Student: The target is a head-tail adaptor protein from Hyphomicrobiales: MAKRSGAGSLNSVVVFRKRVDVEDEYGNPVGGGWQDQFETAARLAPRFGGSEGVTAARLEAKQPYNLTVRSELRTRGVETTWQVYDKRGGTNPAGEPRRTFNIKTITNPDERNAYLEMLVVEGEAS

The starting antibody Fv, numbered sequentially along each chain, is: VH: QVQLVESGGGLVQPGGSLRLSCAASGFTFSSYVMSWVRQAPGKGLEWVSAINGKTGDTYYADSVKGRFTISRDNSKNTLYLQMNSLRAEDTAVYYCARLSWNNIYNPDTGVWGQGTLVTVSS VL: QSALTQPASVSGSPGQSITISCTGTSSNIGAYDDVSWYQQHPGKAPKLMIYGVSKRPSGVSNRFSGSKSGNTASLTISGLQAGDEADYYCSSFDDSLSVEVFGTGTKVEIK

Predicted structure:
């Protein structure tokens, strides 16, 4: 049950980013922004749920995902205030990721701290 | 501005001990991995040790494991390196650094202090 | 500890372009877009010139450009000037070691 078969099933690359203060060209704060921190191999798998079964609900519902990464110096510093995105998930014309995921929980599912499991939710306002 | 200032270097005998300090300012120290990197005379850069700001987890190069201890005091914005059982090959300039591995997309990484010289000699 | 391989020296004439290679493995240069380049003048601390393979920090001349292909990263300096004489180091996070690794360093000489 606790075994993570094929640690190599981390076949995506994700980018973690944290909230930062952003300034305009005059040095005035313009509110929070996001700063990319690092990329790492990951497994990002959707969780399908919601037996409410309505097409509109599925189109409007926030989709939870299970995110798995190696537990190491960089990933252990991630906090639930951060975002993550799939590096290959595309960008809008302004160069921002089209799909971002807010981190809800971070757990260490095995006794050897080999991996971190994160519950992430797509589509919430950043 | 982000600043890193090392101190505590000097001349020490083989087998001796020395403690380096690095005072940090201009950023939220506790949010960053901090590293020590050294450079022996006439040689390249060698990563020595790192410590996570959130978890306190420590990492060491094989060449220093068991002899060096990295630590930090987030309330004082200070990074430390305790060096024990020093050897001649530990002679180097030691840099406190905030390396790119914290943020590969942000120029705020890659910030170094001016370094402090450690000389291990009889 | 592993090091990324760089040529010991590269030389060029004023106004010309030079390229410094940095060869690693699939666990470092080839794993992510996290390559950095540092310039170090004698007696000075390293200065970040390139991050994220090809991005320049504010204040770094556009004469400096970076790229990578497979396991090899490259730093190109165009319009070579006397102030470019320095040692240059690449760096990358190594996924198997979970630490930053540095290149062996390249001395740039103006002839």
């Amino acid at each position: 049950m606790a075994k993570r078969s094929g640690a190599g099933s981390l076949n995506s690359v994700v980018v973690f980013r944290k909230r930062v203060d952003v300034e305009d060209e005059y040095g005035n704060p313009v509110g929070g922004g996001w700063q990319d921190q690092f990329e790492t191999a990951a497994r990002l798998a959707p969780r399908f749920g919601g037996s409410e079964g309505v097409t509109a609900a599925r189109l409007e519902a926030k989709q939870p995902y299970n995110l798995t990464v190696r537990s190491e110096l960089r990933t252990r510093g991630v906090e639930t205030t951060w975002q993550v995105y799939d590096k290959r998930g595309g960008t809008n014309p302004a160069g921002e990721p089209r799909r971002t995921f807010n981190i809800k929980t971070i757990t260490n599912p095995d006794e050897r701290n080999a991996y971190l499991e994160m519950l992430v939710v797509e589509g919430e306002a950043s | 501005q982000v600043q890193l200032v090392e101190s505590g270097g000097g001349l020490v005998q083989p087998g001796g001990s020395l403690r380096l300090s690095c005072a940090a300012s201009g950023f939220t120290f506790s949010s960053y991995v901090m590293s020590w990197v050294r450079q022996a005379p006439g040689k390249g850069l060698e990563w020595v040790s790192a410590i996570n700001g959130k978890t306190g987890d420590t990492y060491y190069a094989d060449s220093v494991k068991g002899r060096f201890t990295i630590s930090r005091d987030n309330s004082k914005n200070t990074l430390y390196l305790q060096m024990n059982s020093l050897r001649a090959e530990d002679t180097a300039v030691y840099y406190c650094a905030r390396l790119s591995w914290n943020n590969i997309y942000n120029p705020d990484t890659g910030v170094w202090g001016q370094g402090t010289l450690v000389t291990v000699s009889s | 500890q592993s090091a990324l391989t760089q040529p010991a020296s590269v030389s060029g004439s004023p106004g010309q372009s030079i390229t410094i290679s940095c060869t690693g493995t699939s666990s470092n240069i080839g794993a992510y877009d996290d390559v950095s380049w540092y310039q170090q003048h004698p007696g000075k601390a390293p200065k970040l010139m390139i991050y994220g393979v090809s991005k320049r920090p504010s204040g770094v001349s556009n004469r400096f450009s970076g790229s990578k292909s497979g396991n090899t990263a490259s730093l190109t300096i165009s319009g070579l000037q006397a102030g470019d004489e320095a040692d240059y180091y690449c760096s990358s996070f190594d996924d198997s070691l979970s630490v930053e690794v540095f290149g062996t360093g390249t001395k740039v000489e103006i002839k």

Where do they meet?

Tutor: The site spans target strand residues V13, Q35 to A41 and R70, the loop and helix from E72 to E79, and nearby W82 and K87. Binder residues carry VH or VL labels. Nothing here is assayed; structures and binding effects alike are a model's predictions.

Student: VH N103 hydrogen-bonds to the target backbone at D36 and Q37, VH N106 grazes Q35, and VL Y32 lies against V13, E39 and T40, bonding to A41's backbone. Rate VH N103D/N106S with VL Y32L: helps, hurts, or neutral?

Tutor: Hurts, by prediction. No reliable pose emerges, but leucine cannot supply tyrosine's hydroxyl, which may contribute.

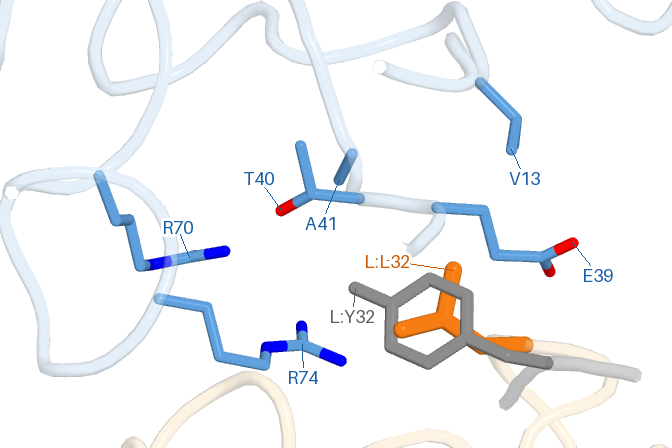
VL Y32L near target V13 and A41, with the old side chain gray, the new orange and target residues blue. Dashes in these pictures mark polar contacts in a single prediction; only those that persist from model to model count as bonds in the text.

Student: VH Y59 hydrogen-bonds to target L73 and R76; VL D33 pairs with K87 and bonds through its backbone to E39. Is binding lower or higher after VH Y59W/N103D with VL D33R?

Tutor: Lower, as modelled. The geometry is uncertain, though arginine could repel K87.

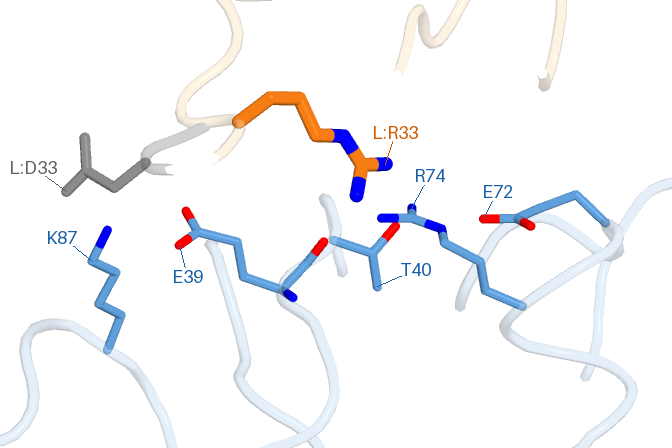
VL D33R overlaid on the parent pose, near target E39 and K87.

Student: VL D95 forms a salt bridge with target R70. Would VL D95G with VH N103Q be a stronger or weaker candidate?

Tutor: Weaker, the prediction suggests. Its contacts are unresolved, but glycine has no charge to offer R70.

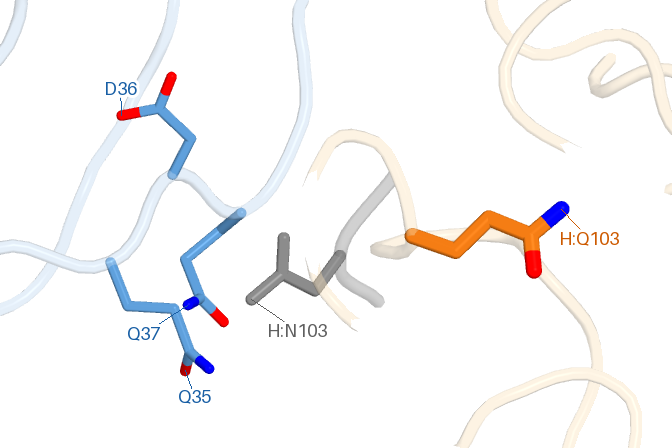
VH N103Q beside target Q35, D36 and Q37.

Student: VL F93 rests against target E72 and R74. Does VL D33E/F93I reduce binding?

Tutor: Yes, it reduces predicted binding. Without a dependable pose, a misplaced longer acid and a missing aromatic ring both remain possible causes.

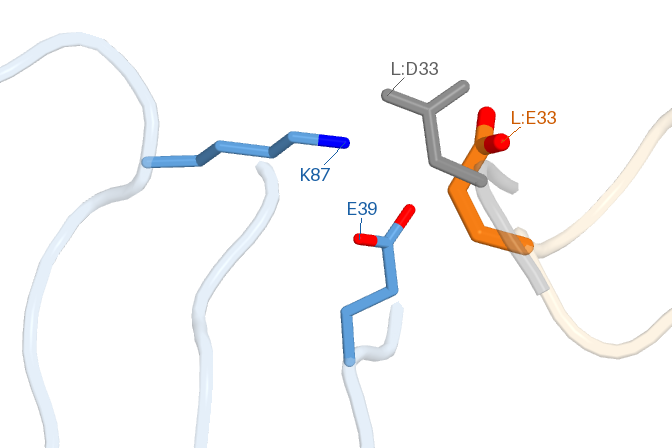
VL D33E beside target E39 and K87.

Student: VH I51 just brushes target L73, as VL S98 does E72. Label VH I51T with VL S98Y as gain, loss, or neutral.

Tutor: A computed loss, with placement uncertain. Those faint contacts don't explain it.

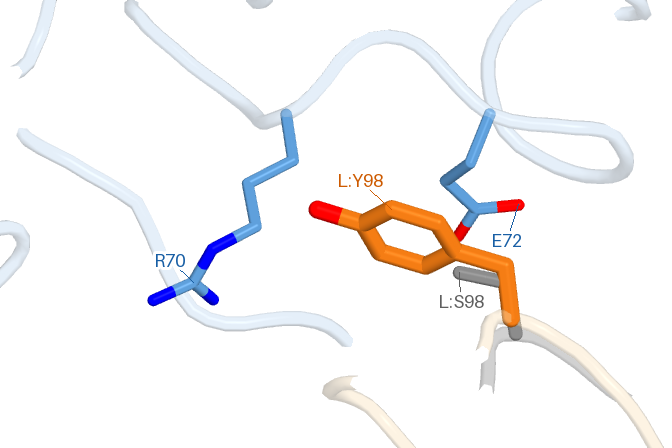
VL S98Y near target R70 and E72.

Student: VH K54 touches target G77 and E79 and bonds to V78's backbone; VH I104 touches E39. Does binding get worse or better with VH K54L/I104R and VL D33F?

Tutor: Worse, the model says, without settling on a pose. Losing the V78 hydrogen bond and K87 salt bridge could be responsible.

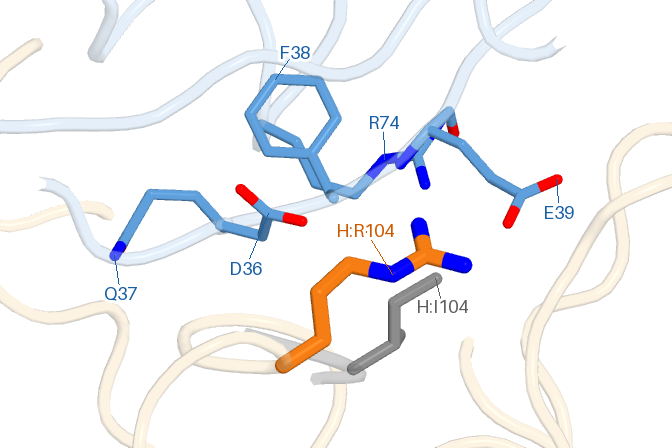
VH I104R overlaid on the parent pose, near target F38 and E39.

Student: Rate VH N106A with VL Y32F, at the contacts with target Q35 and A41: helps, hurts, or neutral?

Tutor: It is predicted to hurt. Phenylalanine keeps the ring but lacks the hydroxyl, so the A41 bond may matter, though the pose is doubtful and neither replacement is isolated.

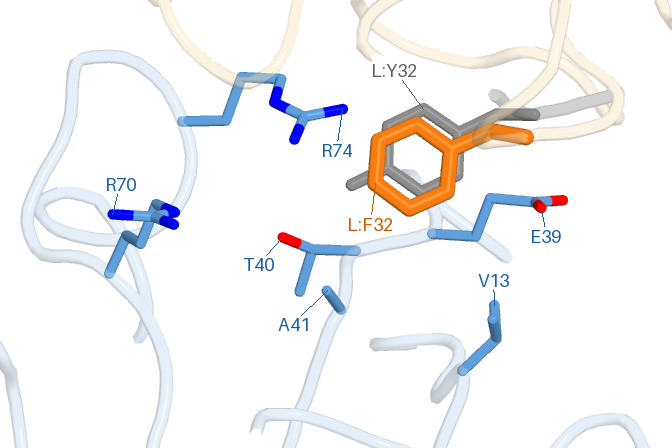
VL Y32F near target V13, T40 and A41.

Student: VH N52 bonds to the backbone of target L73, and VH Y105 leans on D36. Is binding lower or higher after VH N52D/Y105I?

Tutor: Lower, by prediction, with no trustworthy contacts. Perhaps isoleucine, branching close to the backbone, fits poorly beside the target strand.

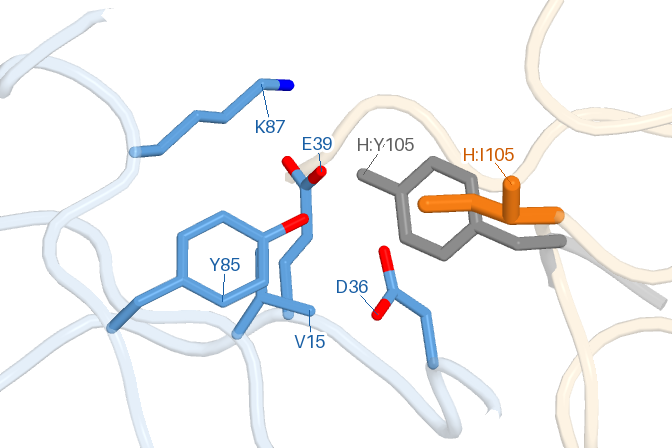
VH Y105I near target V15 and D36.

Student: Would VL D33L/F93Q, changing the partners of target K87 and R74, be stronger or weaker?

Tutor: Weaker, it seems from the model. The arrangement is unclear, but it gives up both an acid and an aromatic packing surface.

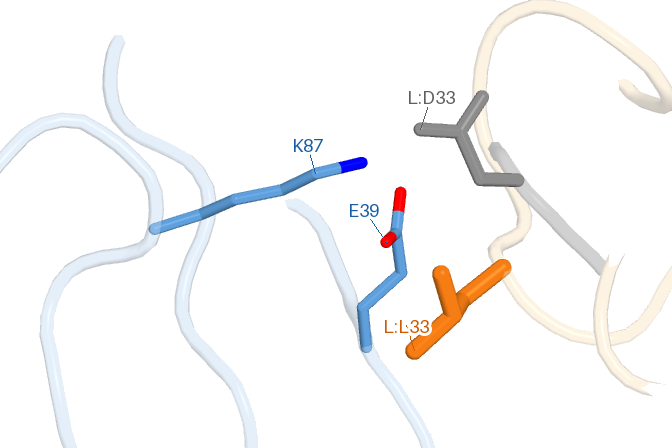
VL D33L beside target E39 and K87.

Student: VH Y32 has no steady contact, unlike VH K54 by target E79 and VL D95 by R70. Does VH Y32F/K54R with VL D95E reduce binding?

Tutor: Yes, expected binding falls. Charges are preserved, so side-chain shape may matter, though there is no firm pose to check.

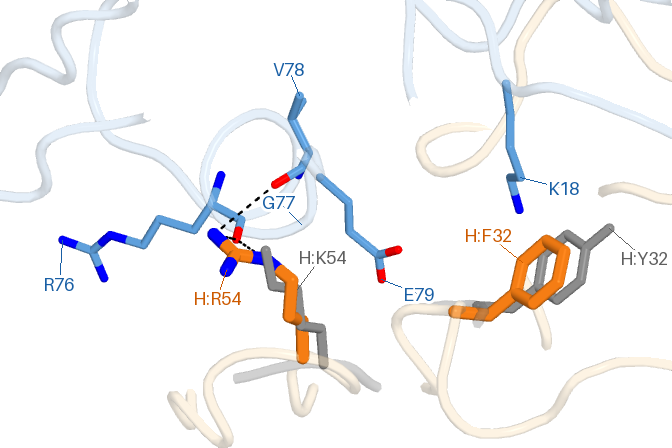
VH Y32F/K54R near target K18, V78 and E79.

Student: VH D108 also lacks a steady contact. Label VH Y105Q/D108N with VL D95L, which alters the partners of target D36 and R70: gain, loss, or neutral?

Tutor: A predicted loss, so the start remains the parent sequence. The structure is uncertain, but leucine cannot form the R70 salt bridge.

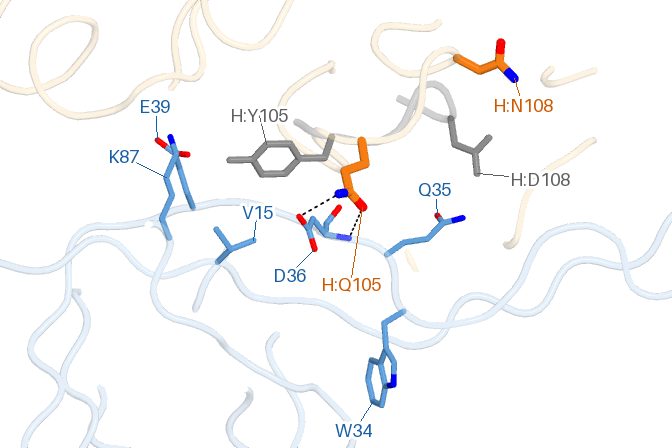
VH Y105Q/D108N near target Q35 and D36.

Student: VH V33 sits against target L73, and VH Y105 against D36. Does binding get worse or better with VH V33L/Y105L?

Tutor: Better, according to the model, and this becomes the parent sequence. VH L33 still meets L73, while VH L105 reaches F38 as well as D36. Added hydrophobic packing may outweigh VH Y59 losing its bond to L73, though neither leucine can be credited alone.

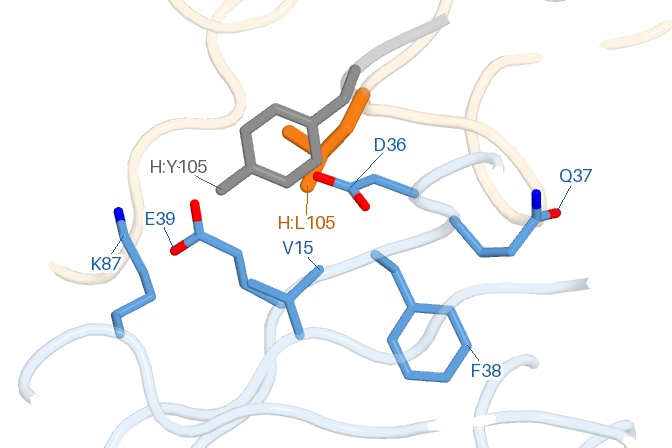
VH Y105L near target D36 and F38.

Student: Now VH N102 skims target Q37, F38 and R74, VH N103 only grazes Q37, and VL F93 contacts E72 and R74. Rate VH N102R/N103S with VL F93Y: helps, hurts, or neutral?

Tutor: Hurts badly, by prediction. No credible pose is available to show why.

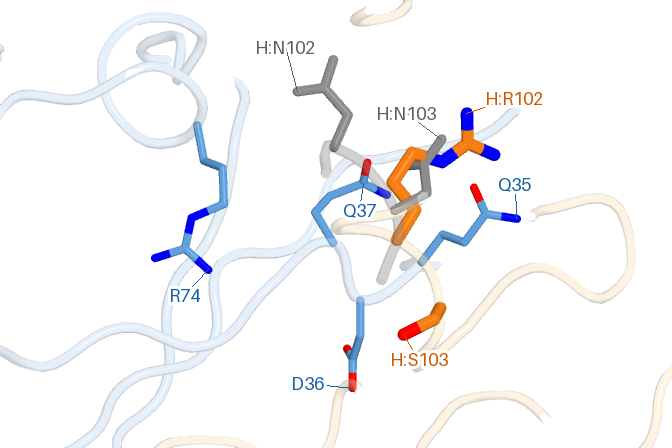
VH N102R/N103S overlaid on the parent pose, near target Q37 and R74.

Student: VH N52 now hardly reaches target L73 and G77; VH Y59 touches L73 and hydrogen-bonds to R76. Is binding lower or higher after VH N52D/Y59Q?

Tutor: Higher, as computed, and both join the parent sequence. VH D52 settles against L73, which VH Q59 only brushes. VH N102 gains packing with F38, while VL Y32 loses it with A41. The smaller glutamine may let the loops reseat. VH N52D also appears in a losing candidate, so context seems important.

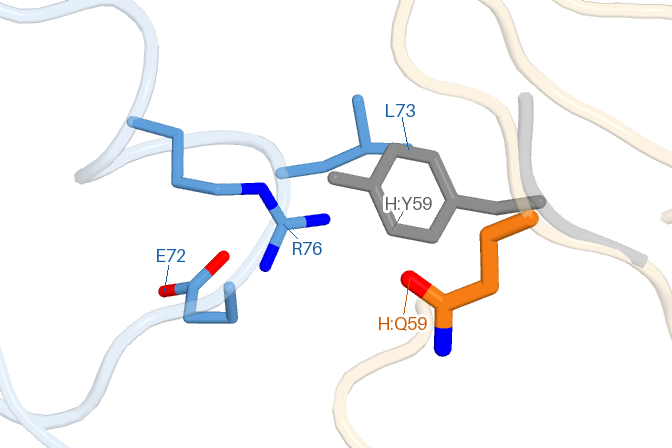
VH Y59Q near target L73 and R76.

Student: VH N102 rests on target F38, VL F93 on R74, and VL A31 has no stable contact. Would VH N102R with VL A31L/F93Y be stronger or weaker?

Tutor: Stronger, the prediction suggests, making it the parent sequence. VH R102 lies against F38, R74, G77 and W82 and hydrogen-bonds to the backbone of L73 and R74. VL Y93 keeps the R74 contact and bonds to E72, although VL D95 now sits near that like charge. VL L31 makes no lasting contact.

Arginine plausibly suits this spot because it can pack against aromatic rings while donating hydrogen bonds to backbone carbonyls. The earlier loss with VH N102R and VL F93Y casts suspicion on VH N103S, but the backgrounds differ too.

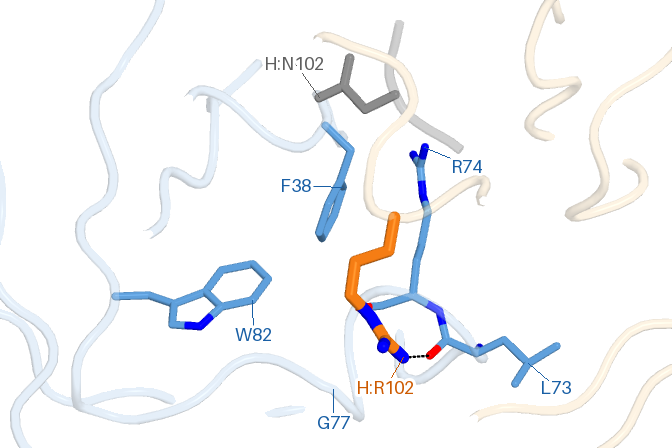
VH N102R near target F38, L73, R74 and W82, with the old binder overlaid on the new pose.

Student: VH N103 now hydrogen-bonds to target Q37, and VL D33 still engages E39 and K87. Does VH N103Y with VL D33Y reduce binding?

Tutor: Yes, predicted binding drops sharply. The placement is unreliable, but bulky rings may disrupt contacts suited to short polar side chains.

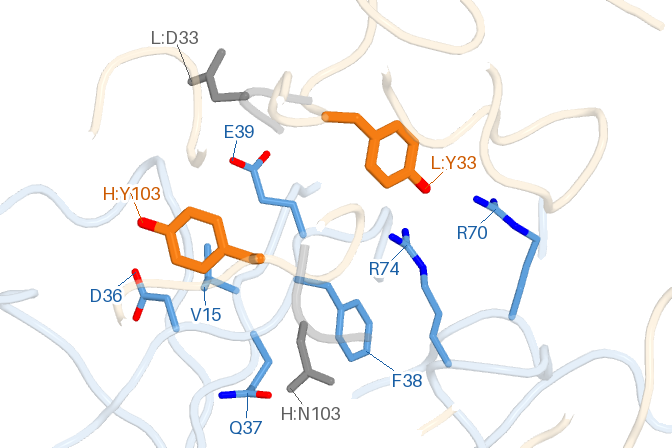
VH N103Y and VL D33Y overlaid on the parent pose, near target Q37 and E39.

Student: Label VH N103L with VL Y93H, replacing the hydrogen-bond partners of target Q37 and E72, as gain, loss, or neutral.

Tutor: A large predicted loss. VH L103 merely grazes Q35, and VL H93 packs against and bonds to R74. The pose shifts: VH S31 reaches K18 and VH R102 reaches D36, but VH R102 loses its L73 bond, VH K54 its E79 salt bridge and VH T55 its R76 contact. Removing the Q37 and E72 bonds may unseat the binder.

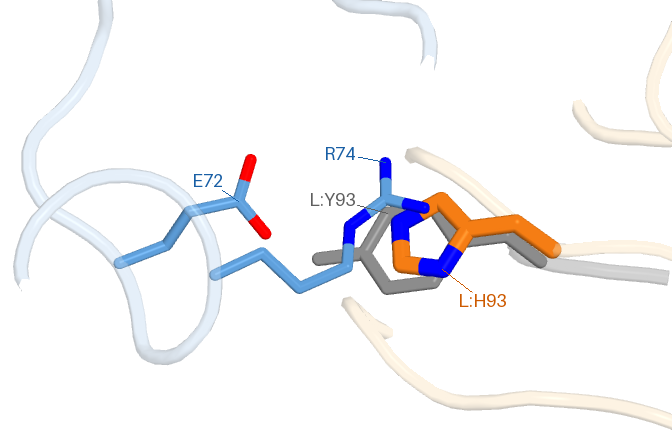
VL Y93H beside target E72 and R74.

Student: Which design is best overall?

Tutor: The one carrying VH V33L/N52D/Y59Q/N102R/Y105L and VL A31L/F93Y. It is predicted to be far better than the start, with a confidently modelled interface: VH: QVQLVESGGGLVQPGGSLRLSCAASGFTFSSYLMSWVRQAPGKGLEWVSAIDGKTGDTQYADSVKGRFTISRDNSKNTLYLQMNSLRAEDTAVYYCARLSWRNILNPDTGVWGQGTLVTVSS VL: QSALTQPASVSGSPGQSITISCTGTSSNIGLYDDVSWYQQHPGKAPKLMIYGVSKRPSGVSNRFSGSKSGNTASLTISGLQAGDEADYYCSSYDDSLSVEVFGTGTKVEIK

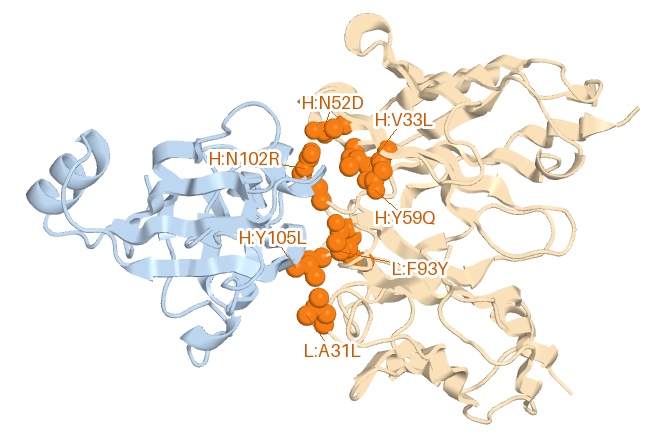
The final complex, with the target pale blue, the binder pale orange and side chains differing from the start as orange spheres.

Student: What does this target want from a binder?

Tutor: The predictions favor surrounding target L73 with packing groups, including hydrophobic VH L33 and W101, and placing VH R102 against F38 and W82. Along the target strand, they favor aliphatic VH I104 and L105, which cover F38 and pair their backbones with Q37, flanked by the hydrogen-bonding amides of VH N103 and N106.

They also favor tyrosines at VL 32 and 93, bonding to target A41 and E72, and matched charges: VH K54 with E79, VH D57 with R76, VL D33 with K87 and VL D95 with R70.

They discourage replacing VH K54, VH N103, VL Y32, VL D33 or VL D95, even conservatively. Every candidate doing so fares worse, though always alongside other replacements, so each individual preference remains an inference.